Interviewer: The target is the bacterial ribonuclease P protein component, and the binder is an antibody Fv made of a VH and a VL, each numbered sequentially along its own chain.
Target sequence: MKRKFRLRKSTEFQRVRRYGSSFAHPLIVLLALPNEQEFSRFGIAAGRSLGNAVHRNRAKRLMRAALQPLFRHVAPGWDVLLIARKPLLGASFPQIQSALSELSTRAKILTNAR
Starting binder: VH: QVQLQESGAELVRPGASVKLSCKASGYTFTIPYANWVKQRPGQGLEWIGNIDTYDGSTNYNQKFKDKATLTVDKSSNTAYIQLSSPTSEDSAVYYCTRGDTPLDYWGQGTTLTVSA VL: DIQLTQSPALMSASPGEKVTMTCSASSSVFYMYWYQQKPRSSPKPWIYLTSRLESGVPARFSGSGSGTSYSLTISSMEAEDAATYYCQQNRDNLKTFGGGTKLELK

Predicted structure:
Amino acid sequence: MKRKFRLRKSTEFQRVRRYGSSFAHPLIVLLALPNEQEFSRFGIAAGRSLGNAVHRNRAKRLMRAALQPLFRHVAPGWDVLLIARKPLLGASFPQIQSALSELSTRAKILTNAR
Amino acid sequence: QVQLQESGAELVRPGASVKLSCKASGYTFTIPYANWVKQRPGQGLEWIGNIDTYDGSTNYNQKFKDKATLTVDKSSNTAYIQLSSPTSEDSAVYYCTRGDTPLDYWGQGTTLTVSA
Amino acid sequence: DIQLTQSPALMSASPGEKVTMTCSASSSVFYMYWYQQKPRSSPKPWIYLTSRLESGVPARFSGSGSGTSYSLTISSMEAEDAATYYCQQNRDNLKTFGGGTKLELK
């Protein structure tokens, strides 16, 4: 995923946490906030309960992989923050993909769901 | 069909701890959240807090953090609110609700009366 | 905490009249939610994401707004619309409600 499509600064993450709509799943929390741009941006964080850096980095890699096929279906103009929860590390990859798809549908950020 | 069945009306003395329940059916209970909302007679609504029904973590409205304790029992699909040291100001209808944005299903409400 | 101020607190409307009630936030929010409550009943979700109608809500209802200013409009009052309406917001994972607007049939 290209750098322009990423949330990068801590202030950008905190803005989405403060103002965004929040949608929770046992594996992932999704937050969504409209932006002023012609494209959507994505941030990935690991929850503080996941453990050490190895576990948190694995969770982030799994979420980035699950996001890849969904990325093109997200409507333009959203800042999206995905927070991995501890149960994600024990879930199958299809379960992670399903959680992300379900959350994206509930958040109404998909172009083809509408 | 989604249902949130709350416990029956309660009459308690001031200071006697009370625990209200909300039994959920018709959905996967472990998908967060369960919330509690207070409504005093003739007044508006106050969000007390919620509990993540999967991991038990809680978020409280600051006003209620020393008054209310939220718990869940996943084996019985039941959410609870315990009110410590009740006073007449705690007399209200207490609703349990499901969801986050919005609060999409509401129980019927439990009337709590704290009498002198 | 974000305070939500609903205006008016009480209003009346005859059948067929246009009704508009407002919800003002003390600081900027992004989404507003509305609930309808009838006497002796629990609140019902009515409008979500500022402008989206919940299932079963008549098309005469609409919601609008942004920032600190939001409204609920009924294009043509019906007797069944008499109720109290509450707005609600979620910024910073803290839910707060307005004081309500009681709408009575004139």
The structures and the outcomes alike are computed: they are what a structure prediction model expects, and real binding may differ. The starting binder is the first reference. Could you advise me whether VH Tyr33Gly, a change in CDR-H1, weakens or strengthens its grip on the target?

Designer: Strengthens it, by prediction, so glycine is carried forward. In the reference, VH Tyr33 packs against target Ala24, and Gly33 has no side chain to do so. VH Pro32 also lets go of target Ala24 and His25, and VH Thr101 loses its hydrogen bond to the backbone of target Ser22. In exchange, the neighbouring VH Ile31 now packs against target His25, Pro26 and Glu102. The new greasy packing by Ile31 may repay what is lost, but that is an inference, and the contacts alone don't settle it.

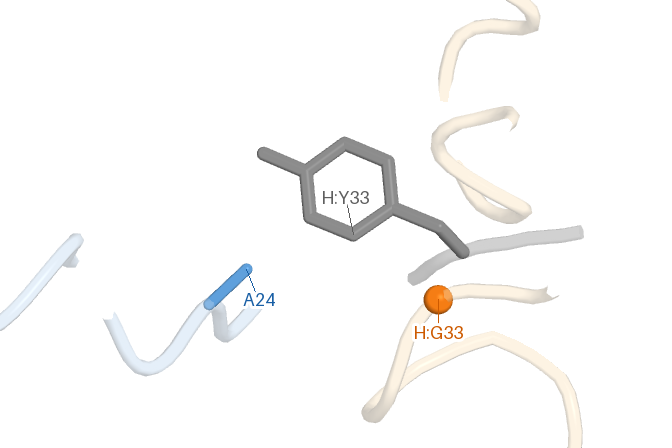
VH Tyr33Gly beside target Ala24, with the old side chain in gray, the new residue in orange and the target in blue. Each close-up shows one of several predicted models, with close polar atoms joined by dashes; the discussion ignores those that don't recur across predictions.

Interviewer: Staying in CDR-H1, take VH Ile31Arg together with VL Asn93Thr in CDR-L3. Does this variant lose or gain affinity relative to the reference?

Designer: It loses affinity, and by a large margin in the prediction, so the reference stands. VH Ile31 had been packing against target His25, Pro26 and Glu102, while VL Asn93 made only marginal contact with target Ser22. For the variant, the model can't place either new side chain with confidence, so there are no new contacts to read. A long, charged arginine may be a poor substitute for a compact, greasy isoleucine here, though the two changes came together and the blame can't be divided.

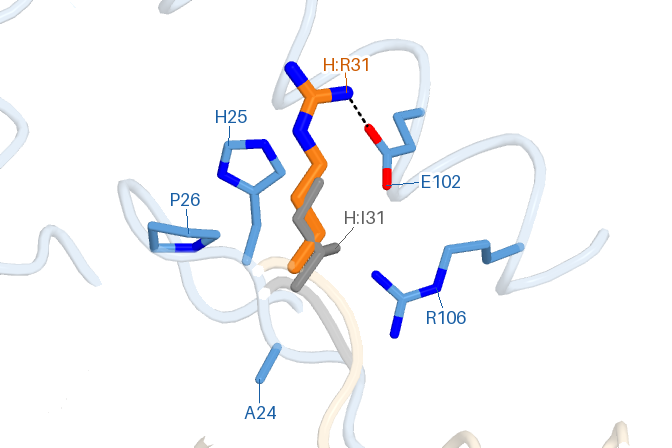
VH Ile31Arg in CDR-H1, drawn with target Ala24, His25, Pro26, Glu102 and Arg106.

Interviewer: Claim: a variant with VH Ile31Leu and VL Asp92Glu binds the target about as well as the reference. True or false?

Designer: False; the variant is predicted to bind far worse, and the reference is kept. Both changes look mild on paper. Leucine is as greasy as isoleucine but branches differently, and glutamate keeps aspartate's negative charge on a longer side chain. In the reference, VH Ile31 packs against target His25, Pro26 and Glu102, and VL Asp92, in CDR-L3, holds target Arg18 with a salt bridge and a hydrogen bond between the two backbones. Neither replacement is placed confidently. Shape and length may matter at one or both positions, but this pair can't say which.

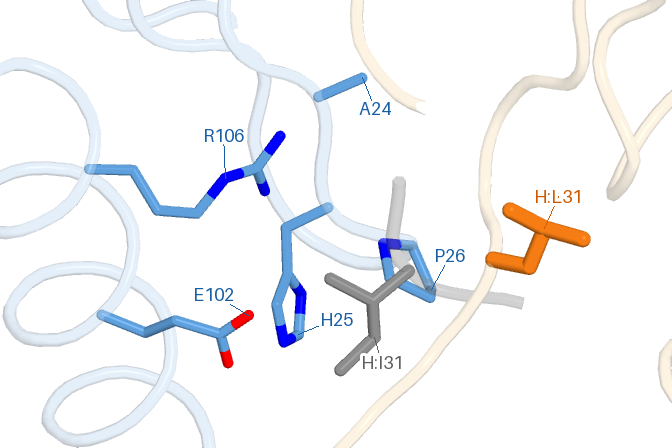
VH Ile31Leu in CDR-H1, drawn with target Ala24, His25, Pro26, Glu102 and Arg106.

Interviewer: Next come VH Gly99Phe in CDR-H3 and VL Phe30His in CDR-L1. Do they strengthen the binding of the Fv to the target?

Designer: Yes, the pair is predicted to strengthen binding, and both changes join the reference. VH Gly99 had no steady contact with the target, whereas Phe99 packs against target Arg106. VL Phe30 had covered target Arg15, Tyr19 and Leu33, and His30 keeps only Tyr19. CDR-H1 shifts its contacts too: VH Pro32 regains target Ala24 and His25, while VH Ile31 gives up His25, Pro26 and Glu102. An aromatic ring against an arginine is a favourable pairing, so Phe99 is a plausible contributor, but its share isn't isolated.

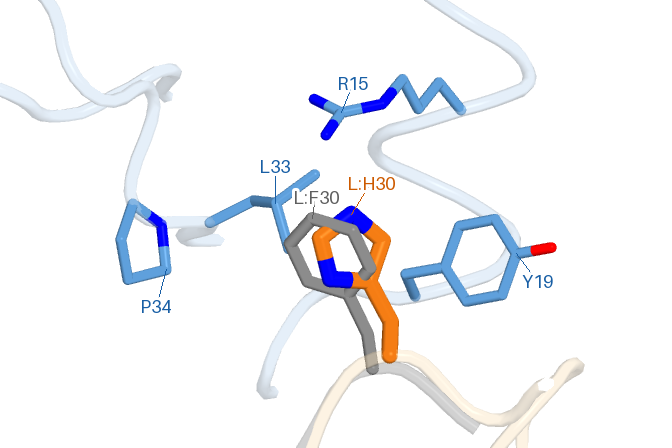
VL Phe30His in CDR-L1, drawn with target Arg15, Tyr19, Leu33 and Pro34.

Interviewer: Now VL Tyr48Ser, in the framework, with VL Glu54Ser in CDR-L2. Could you advise me whether they weaken or strengthen the grip?

Designer: Neither; the predicted grip is essentially unchanged, and the two serines are not carried forward. VL Tyr48 only grazes target Lys108 in the reference, while VL Glu54 forms a salt bridge with that same lysine. Both serines leave it alone. Elsewhere, VL Leu49 loses target Pro34 and Trp78, but VH Asp100 gains a hydrogen bond to target Ser22, and VL His30 and Tyr31 pick up target Leu33 and Ser21. The salt bridge to Lys108 may simply contribute little, with the small gains covering its loss.

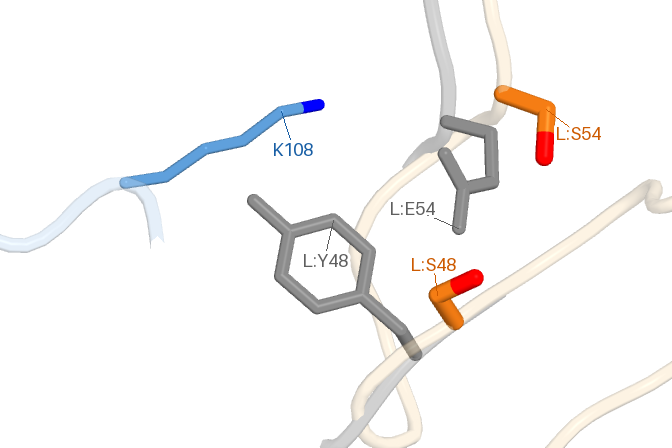
VL Tyr48Ser and VL Glu54Ser beside target Lys108.

Interviewer: Let's return to CDR-H1 with VH Gly33Tyr, paired with VL Tyr31Ile in CDR-L1. Does this variant lose or gain affinity?

Designer: It gains affinity in the prediction, and both changes are carried forward. VH Tyr33 packs against target Ala24 once more, where Gly33 had no steady contact. VL Tyr31 already lay against target Leu33 and Pro34; Ile31 keeps both and adds Gly20. VH Asp100 also gains a hydrogen bond to target Ser22, and VL Arg52 one to the backbone of target Lys108. A greasy isoleucine suits the greasy Leu33 and Pro34, which may help. The tyrosine's return, in a binder that has changed around it, may help as well, and the pair doesn't separate them.

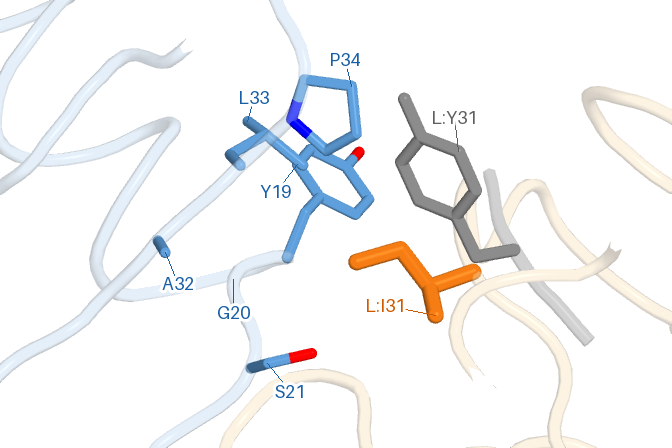
VL Tyr31Ile in CDR-L1, drawn with target Tyr19, Gly20, Ser21, Ala32, Leu33 and Pro34.

Interviewer: Claim: with the single change VH Asp55Leu, in CDR-H2, the variant and the reference bind about equally. True or false?

Designer: True, about equally as far as the prediction goes, so the reference keeps its aspartate. VH Asp55 forms a salt bridge with target Arg85. Leu55 can't, yet it still packs against the same arginine. VH Asp52 also bridges Arg85 in the reference, and it may supply enough negative charge there to make the second aspartate expendable.

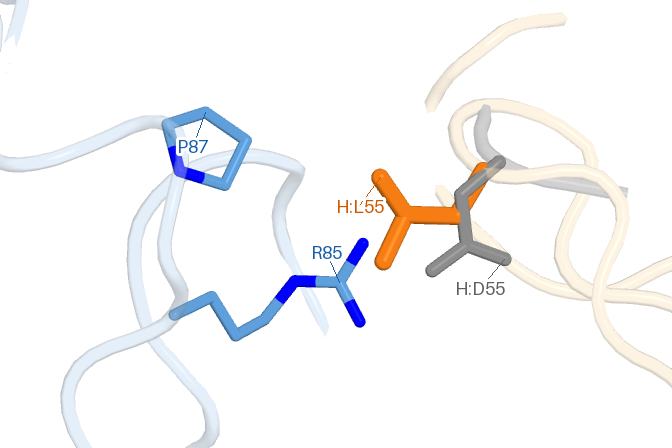
VH Asp55Leu in CDR-H2, drawn with target Arg85 and Pro87.

Interviewer: Two more positions in CDR-H2, then: VH Asp52Thr and VH Tyr54Phe together. Do they strengthen binding?

Designer: No, predicted binding gets much weaker, and the reference stands. VH Asp52 loses its salt bridge, and Thr52 does little more than graze target Arg85. VH Tyr54 packs against target Pro26 and Pro87; Phe54 keeps Pro26 but trades Pro87 for Arg85. Other contacts slip as well: VH Pro32 leaves target His25, and VH Thr101 leaves target Ser21. Threonine has no charge to offer an arginine, which is a likely part of the loss, though the phenylalanine may share in it.

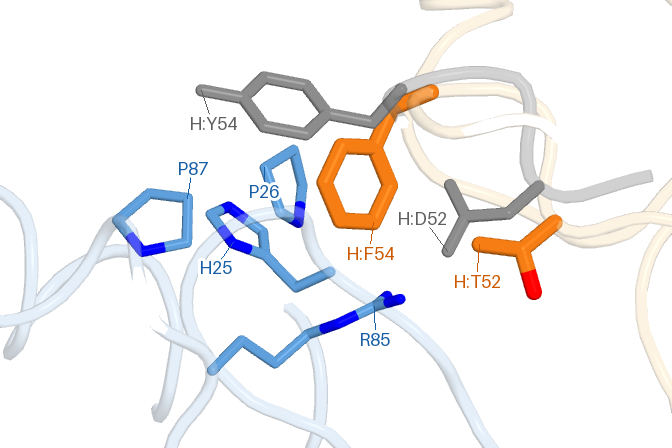
VH Asp52Thr and VH Tyr54Phe in CDR-H2, drawn with target His25, Pro26, Arg85 and Pro87.

Interviewer: Over to CDR-L1 and VL His30Ile. Does it weaken or strengthen the grip?

Designer: Neither; the predicted grip is about the same, and histidine stays in the reference. VL His30 packs against target Tyr19, and so does Ile30. The one listed loss is elsewhere, the hydrogen bond from VL Arg52 to the backbone of target Lys108. The position may accept either side chain because both can cover that tyrosine.

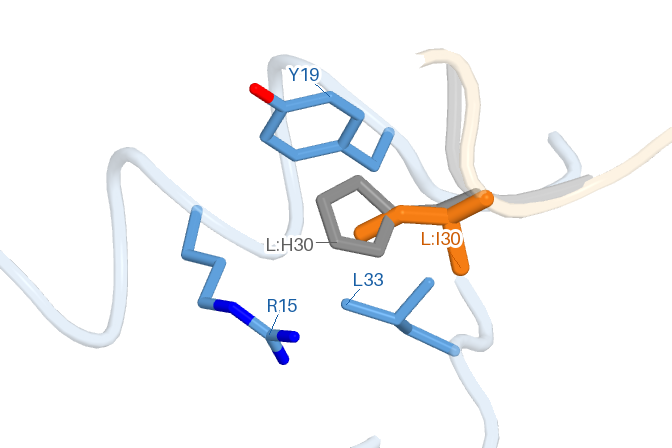
VL His30Ile in CDR-L1, drawn with target Arg15, Tyr19 and Leu33.

Interviewer: In CDR-L2, consider VL Leu49Val with VL Arg52Tyr. Does that variant lose or gain affinity relative to the reference?

Designer: Neither loss nor gain is predicted, and the reference is unchanged. Both original residues pack against target Trp78, and both replacements still do. Val49 adds target Pro34, while Tyr52 gives up the hydrogen bond that Arg52 makes to the backbone of target Lys108. Keeping Trp78 covered may be what matters most in this corner, since greasy and aromatic side chains both suit a tryptophan.

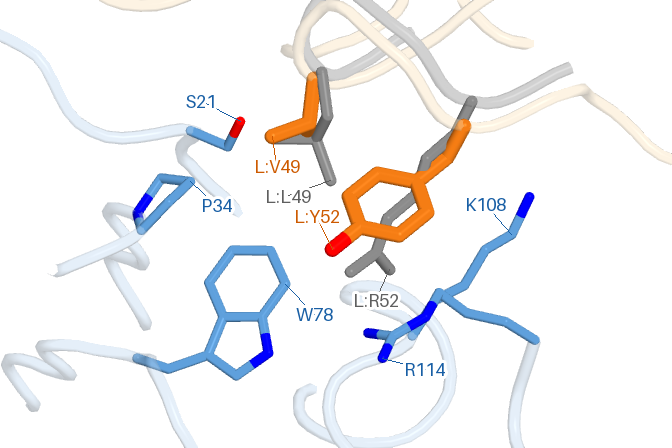
VL Leu49Val and VL Arg52Tyr in CDR-L2, drawn with target Ser21, Pro34, Trp78, Lys108 and Arg114.

Interviewer: Claim: VH Tyr54Ser plus VL Asp92Val leaves binding about equal to the reference. True or false?

Designer: False; the variant is predicted to bind far worse and is set aside. VH Tyr54 packs against target Pro26 and Pro87, and the small Ser54 reaches only Pro26. On the other chain, VL Asp92 gives up its salt bridge and backbone hydrogen bond with target Arg18, which Val92 scarcely meets. VL Arg91 also stops packing against Arg18. Each change removes something substantial, a broad ring in one case and a charge partner in the other, so either or both may be responsible.

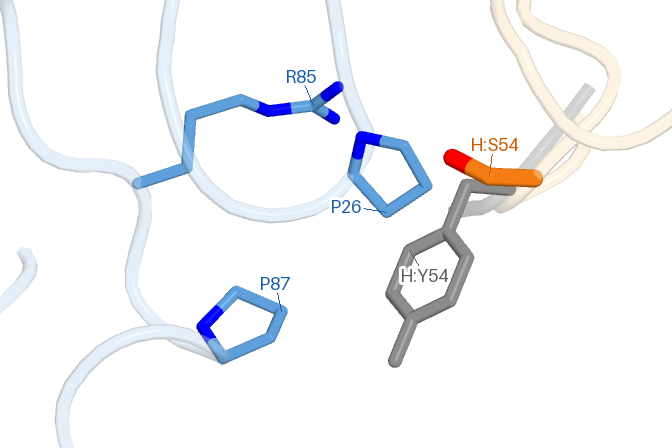
VH Tyr54Ser in CDR-H2, drawn with target Pro26, Arg85 and Pro87.

Interviewer: What about VL Arg52Met in CDR-L2 with VL Arg91Glu in CDR-L3? Do they strengthen binding?

Designer: No, binding is predicted to become much weaker, and both arginines remain in the reference. VL Arg91 sits close to target Arg18, like charge near like charge, while packing against Arg18 and Tyr19. Glu91 turns that into a salt bridge and still packs against Tyr19, which sounds like an improvement. Yet the backbone hydrogen bond between VL Asp92 and Arg18 disappears, and VL Ile31 leaves target Gly20. Met52 keeps target Trp78 but loses the hydrogen bond to the backbone of Lys108. The new glutamate may compete with Asp92 for the same arginine, though the paired methionine keeps that uncertain.

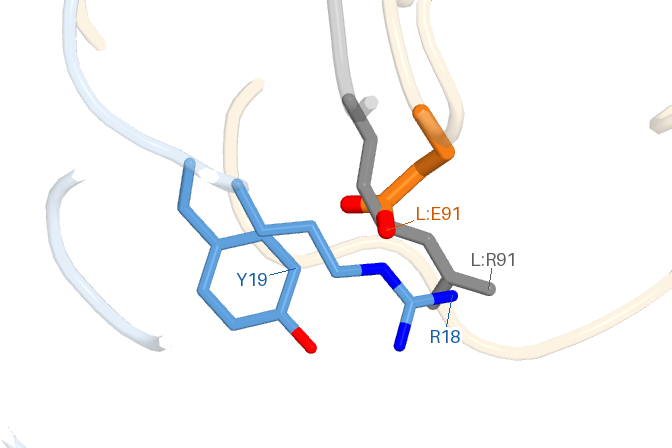
VL Arg91Glu in CDR-L3, drawn with target Arg18 and Tyr19.

Interviewer: Back to CDR-H2 for a single change, VH Tyr54Arg. Does it weaken or strengthen the grip?

Designer: Weakens it, and the predicted drop is large, so the tyrosine stays. Here the change stands alone, so the effect belongs to this position. VH Tyr54 had been packing against target Pro26 and Pro87, and the model finds no reliable placement for Arg54. Swapping an aromatic ring for a positive charge near target Arg85 is a likely reason, since the two would repel.

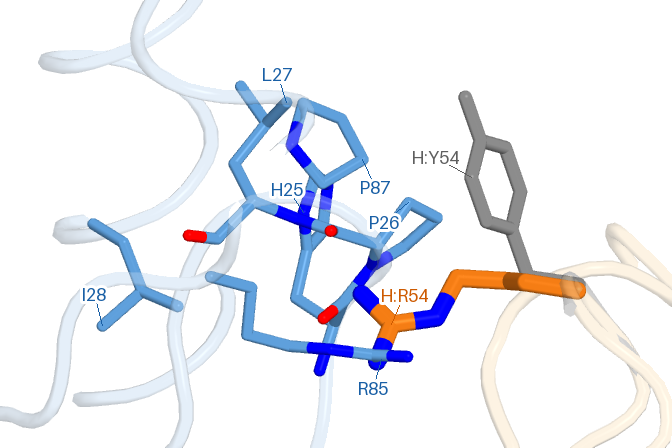
VH Tyr54Arg laid onto the earlier design's pose, drawn with target His25, Pro26, Leu27, Ile28, Arg85 and Pro87.

Interviewer: Now VH Asp100Leu in CDR-H3 and VL Asn90Gln in CDR-L3. Does the variant lose or gain affinity?

Designer: Neither, by prediction; it comes out level with the reference, which is kept. VH Asp100 packs against target Ser22 and hydrogen-bonds to it. Leu100 keeps the packing only. VL Asn90 merely brushes target Arg18 and Gly20, whereas the longer Gln90 makes a hydrogen bond to the backbone of Gly20. One polar contact lost and another gained may roughly cancel, although the pair doesn't show what each change does alone.

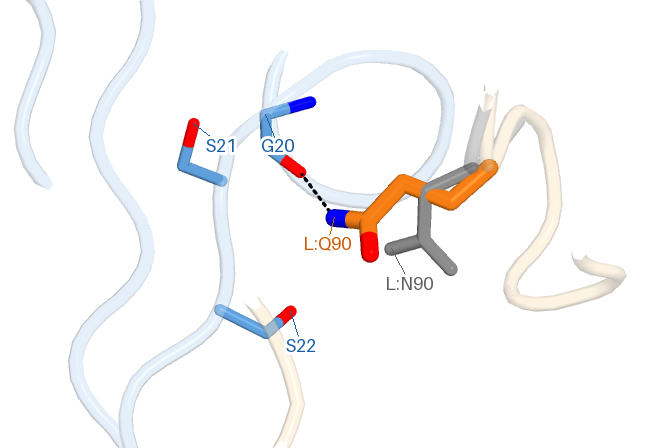
VL Asn90Gln in CDR-L3, drawn with target Gly20, Ser21 and Ser22.

Interviewer: Claim: VL Val29Leu, in CDR-L1, binds about as well as the reference. True or false?

Designer: True, about equally in the prediction, and valine is retained. VL Val29 has only a glancing contact with target Tyr19, and Leu29 has the same. Nearby, VL His30 picks up target Leu33, while VL Arg52 drops its hydrogen bond to the backbone of Lys108. Exchanging one greasy side chain for another at the edge of the contact probably changes little.

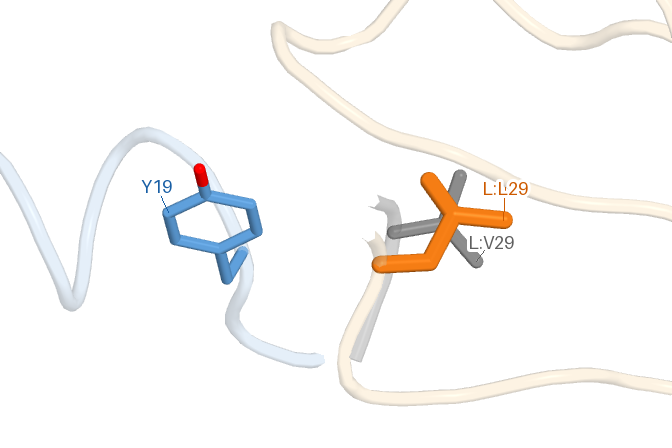
VL Val29Leu in CDR-L1, drawn with target Tyr19.

Interviewer: Then VH Tyr33Phe in CDR-H1 with VH Asp52Asn in CDR-H2. Do they strengthen binding?

Designer: No, binding is predicted to weaken greatly, and the reference stands. VH Tyr33 packs against target Ala24, but Phe33 makes no steady contact. VH Asp52 loses its salt bridge with target Arg85, and Asn52 finds nothing steady in its place. VH Asp55, though unchanged, loses its own bridge to Arg85. Asparagine is close to aspartate in size but carries no charge, so losing the attraction to Arg85 is a reasonable suspect, with the phenylalanine's part unresolved.

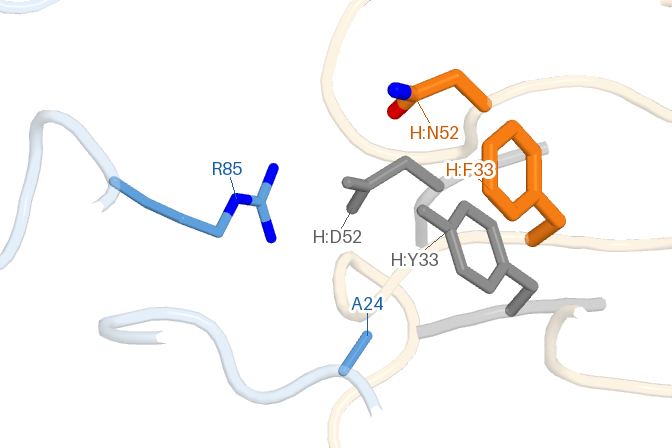
VH Tyr33Phe and VH Asp52Asn, drawn with target Ala24 and Arg85.

Interviewer: And VL Tyr48Ala in the framework with VL Asp92Asn in CDR-L3: do they weaken or strengthen the grip?

Designer: Neither; the predicted grip is essentially unchanged, and the reference is not replaced. VL Tyr48 packs against target Lys108, and Ala48 doesn't reach it. VL Asn92 loses the salt bridge with target Arg18 but keeps the hydrogen bond between the backbones. VL Arg52 meanwhile packs against Lys108 and hydrogen-bonds to the backbone of target Ala107. The surviving backbone bond and the new Arg52 contacts may offset what is lost.

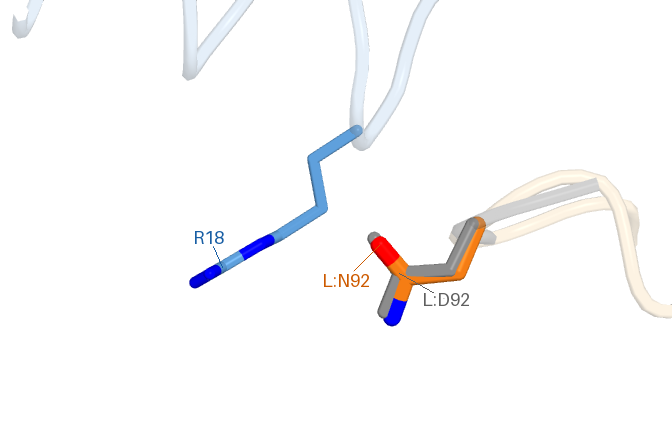
VL Asp92Asn in CDR-L3, drawn with target Arg18.

Interviewer: Which design stands as the overall best?

Designer: The reference set by VH Gly33Tyr with VL Tyr31Ile. Compared with the start, it carries VH Gly99Phe, VL Phe30His and VL Tyr31Ile, with VH position 33 back to tyrosine. It is predicted to bind far better than the starting binder, and its modelled interface is confident.
Final binder: VH: QVQLQESGAELVRPGASVKLSCKASGYTFTIPYANWVKQRPGQGLEWIGNIDTYDGSTNYNQKFKDKATLTVDKSSNTAYIQLSSPTSEDSAVYYCTRFDTPLDYWGQGTTLTVSA VL: DIQLTQSPALMSASPGEKVTMTCSASSSVHIMYWYQQKPRSSPKPWIYLTSRLESGVPARFSGSGSGTSYSLTISSMEAEDAATYYCQQNRDNLKTFGGGTKLELK

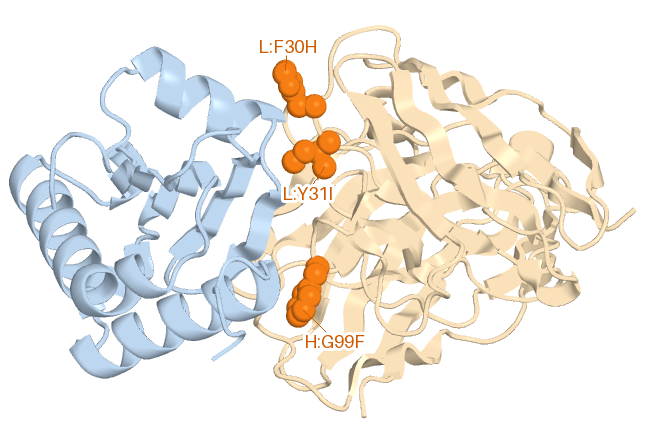
The whole final complex, with the target in pale blue, the binder in pale orange and the side chains that differ from the start as orange spheres.

Interviewer: What, then, does this target want from a binder?

Designer: The predictions favor an aromatic, uncharged side chain at VH 54, over target Pro26 and Pro87. Tyrosine is the best seen there: arginine alone costs a great deal, and serine and phenylalanine sit in variants that fare badly. They also favor a negative charge at VH 52 facing target Arg85, since both variants without it fall far behind, though each carries a second change. VH Asp55 looks expendable while Asp52 remains.

At VH 99, phenylalanine against target Arg106 belongs to a gain shared with VL His30. At VL 31, isoleucine against target Gly20, Leu33 and Pro34 belongs to one shared with VH Tyr33. VH 33 depends on its surroundings: glycine helps early, and tyrosine is part of the later gain.

On the light chain, keep VL 92 able to hold target Arg18. Asparagine is tolerated alongside a second change, while the variants with glutamate or valine do badly. Be wary of a negative charge at VL 91, even though it faces an arginine, and of replacing VH Ile31; both cautions rest on paired changes. Around target Trp78, greasy or aromatic side chains at VL 49 and 52 seem acceptable, and VL 29, 30 and 48 appear forgiving. Above all, the predictions favor keeping the aromatic and acidic anchors of CDR-H2 and adding greasy or aromatic contacts around them.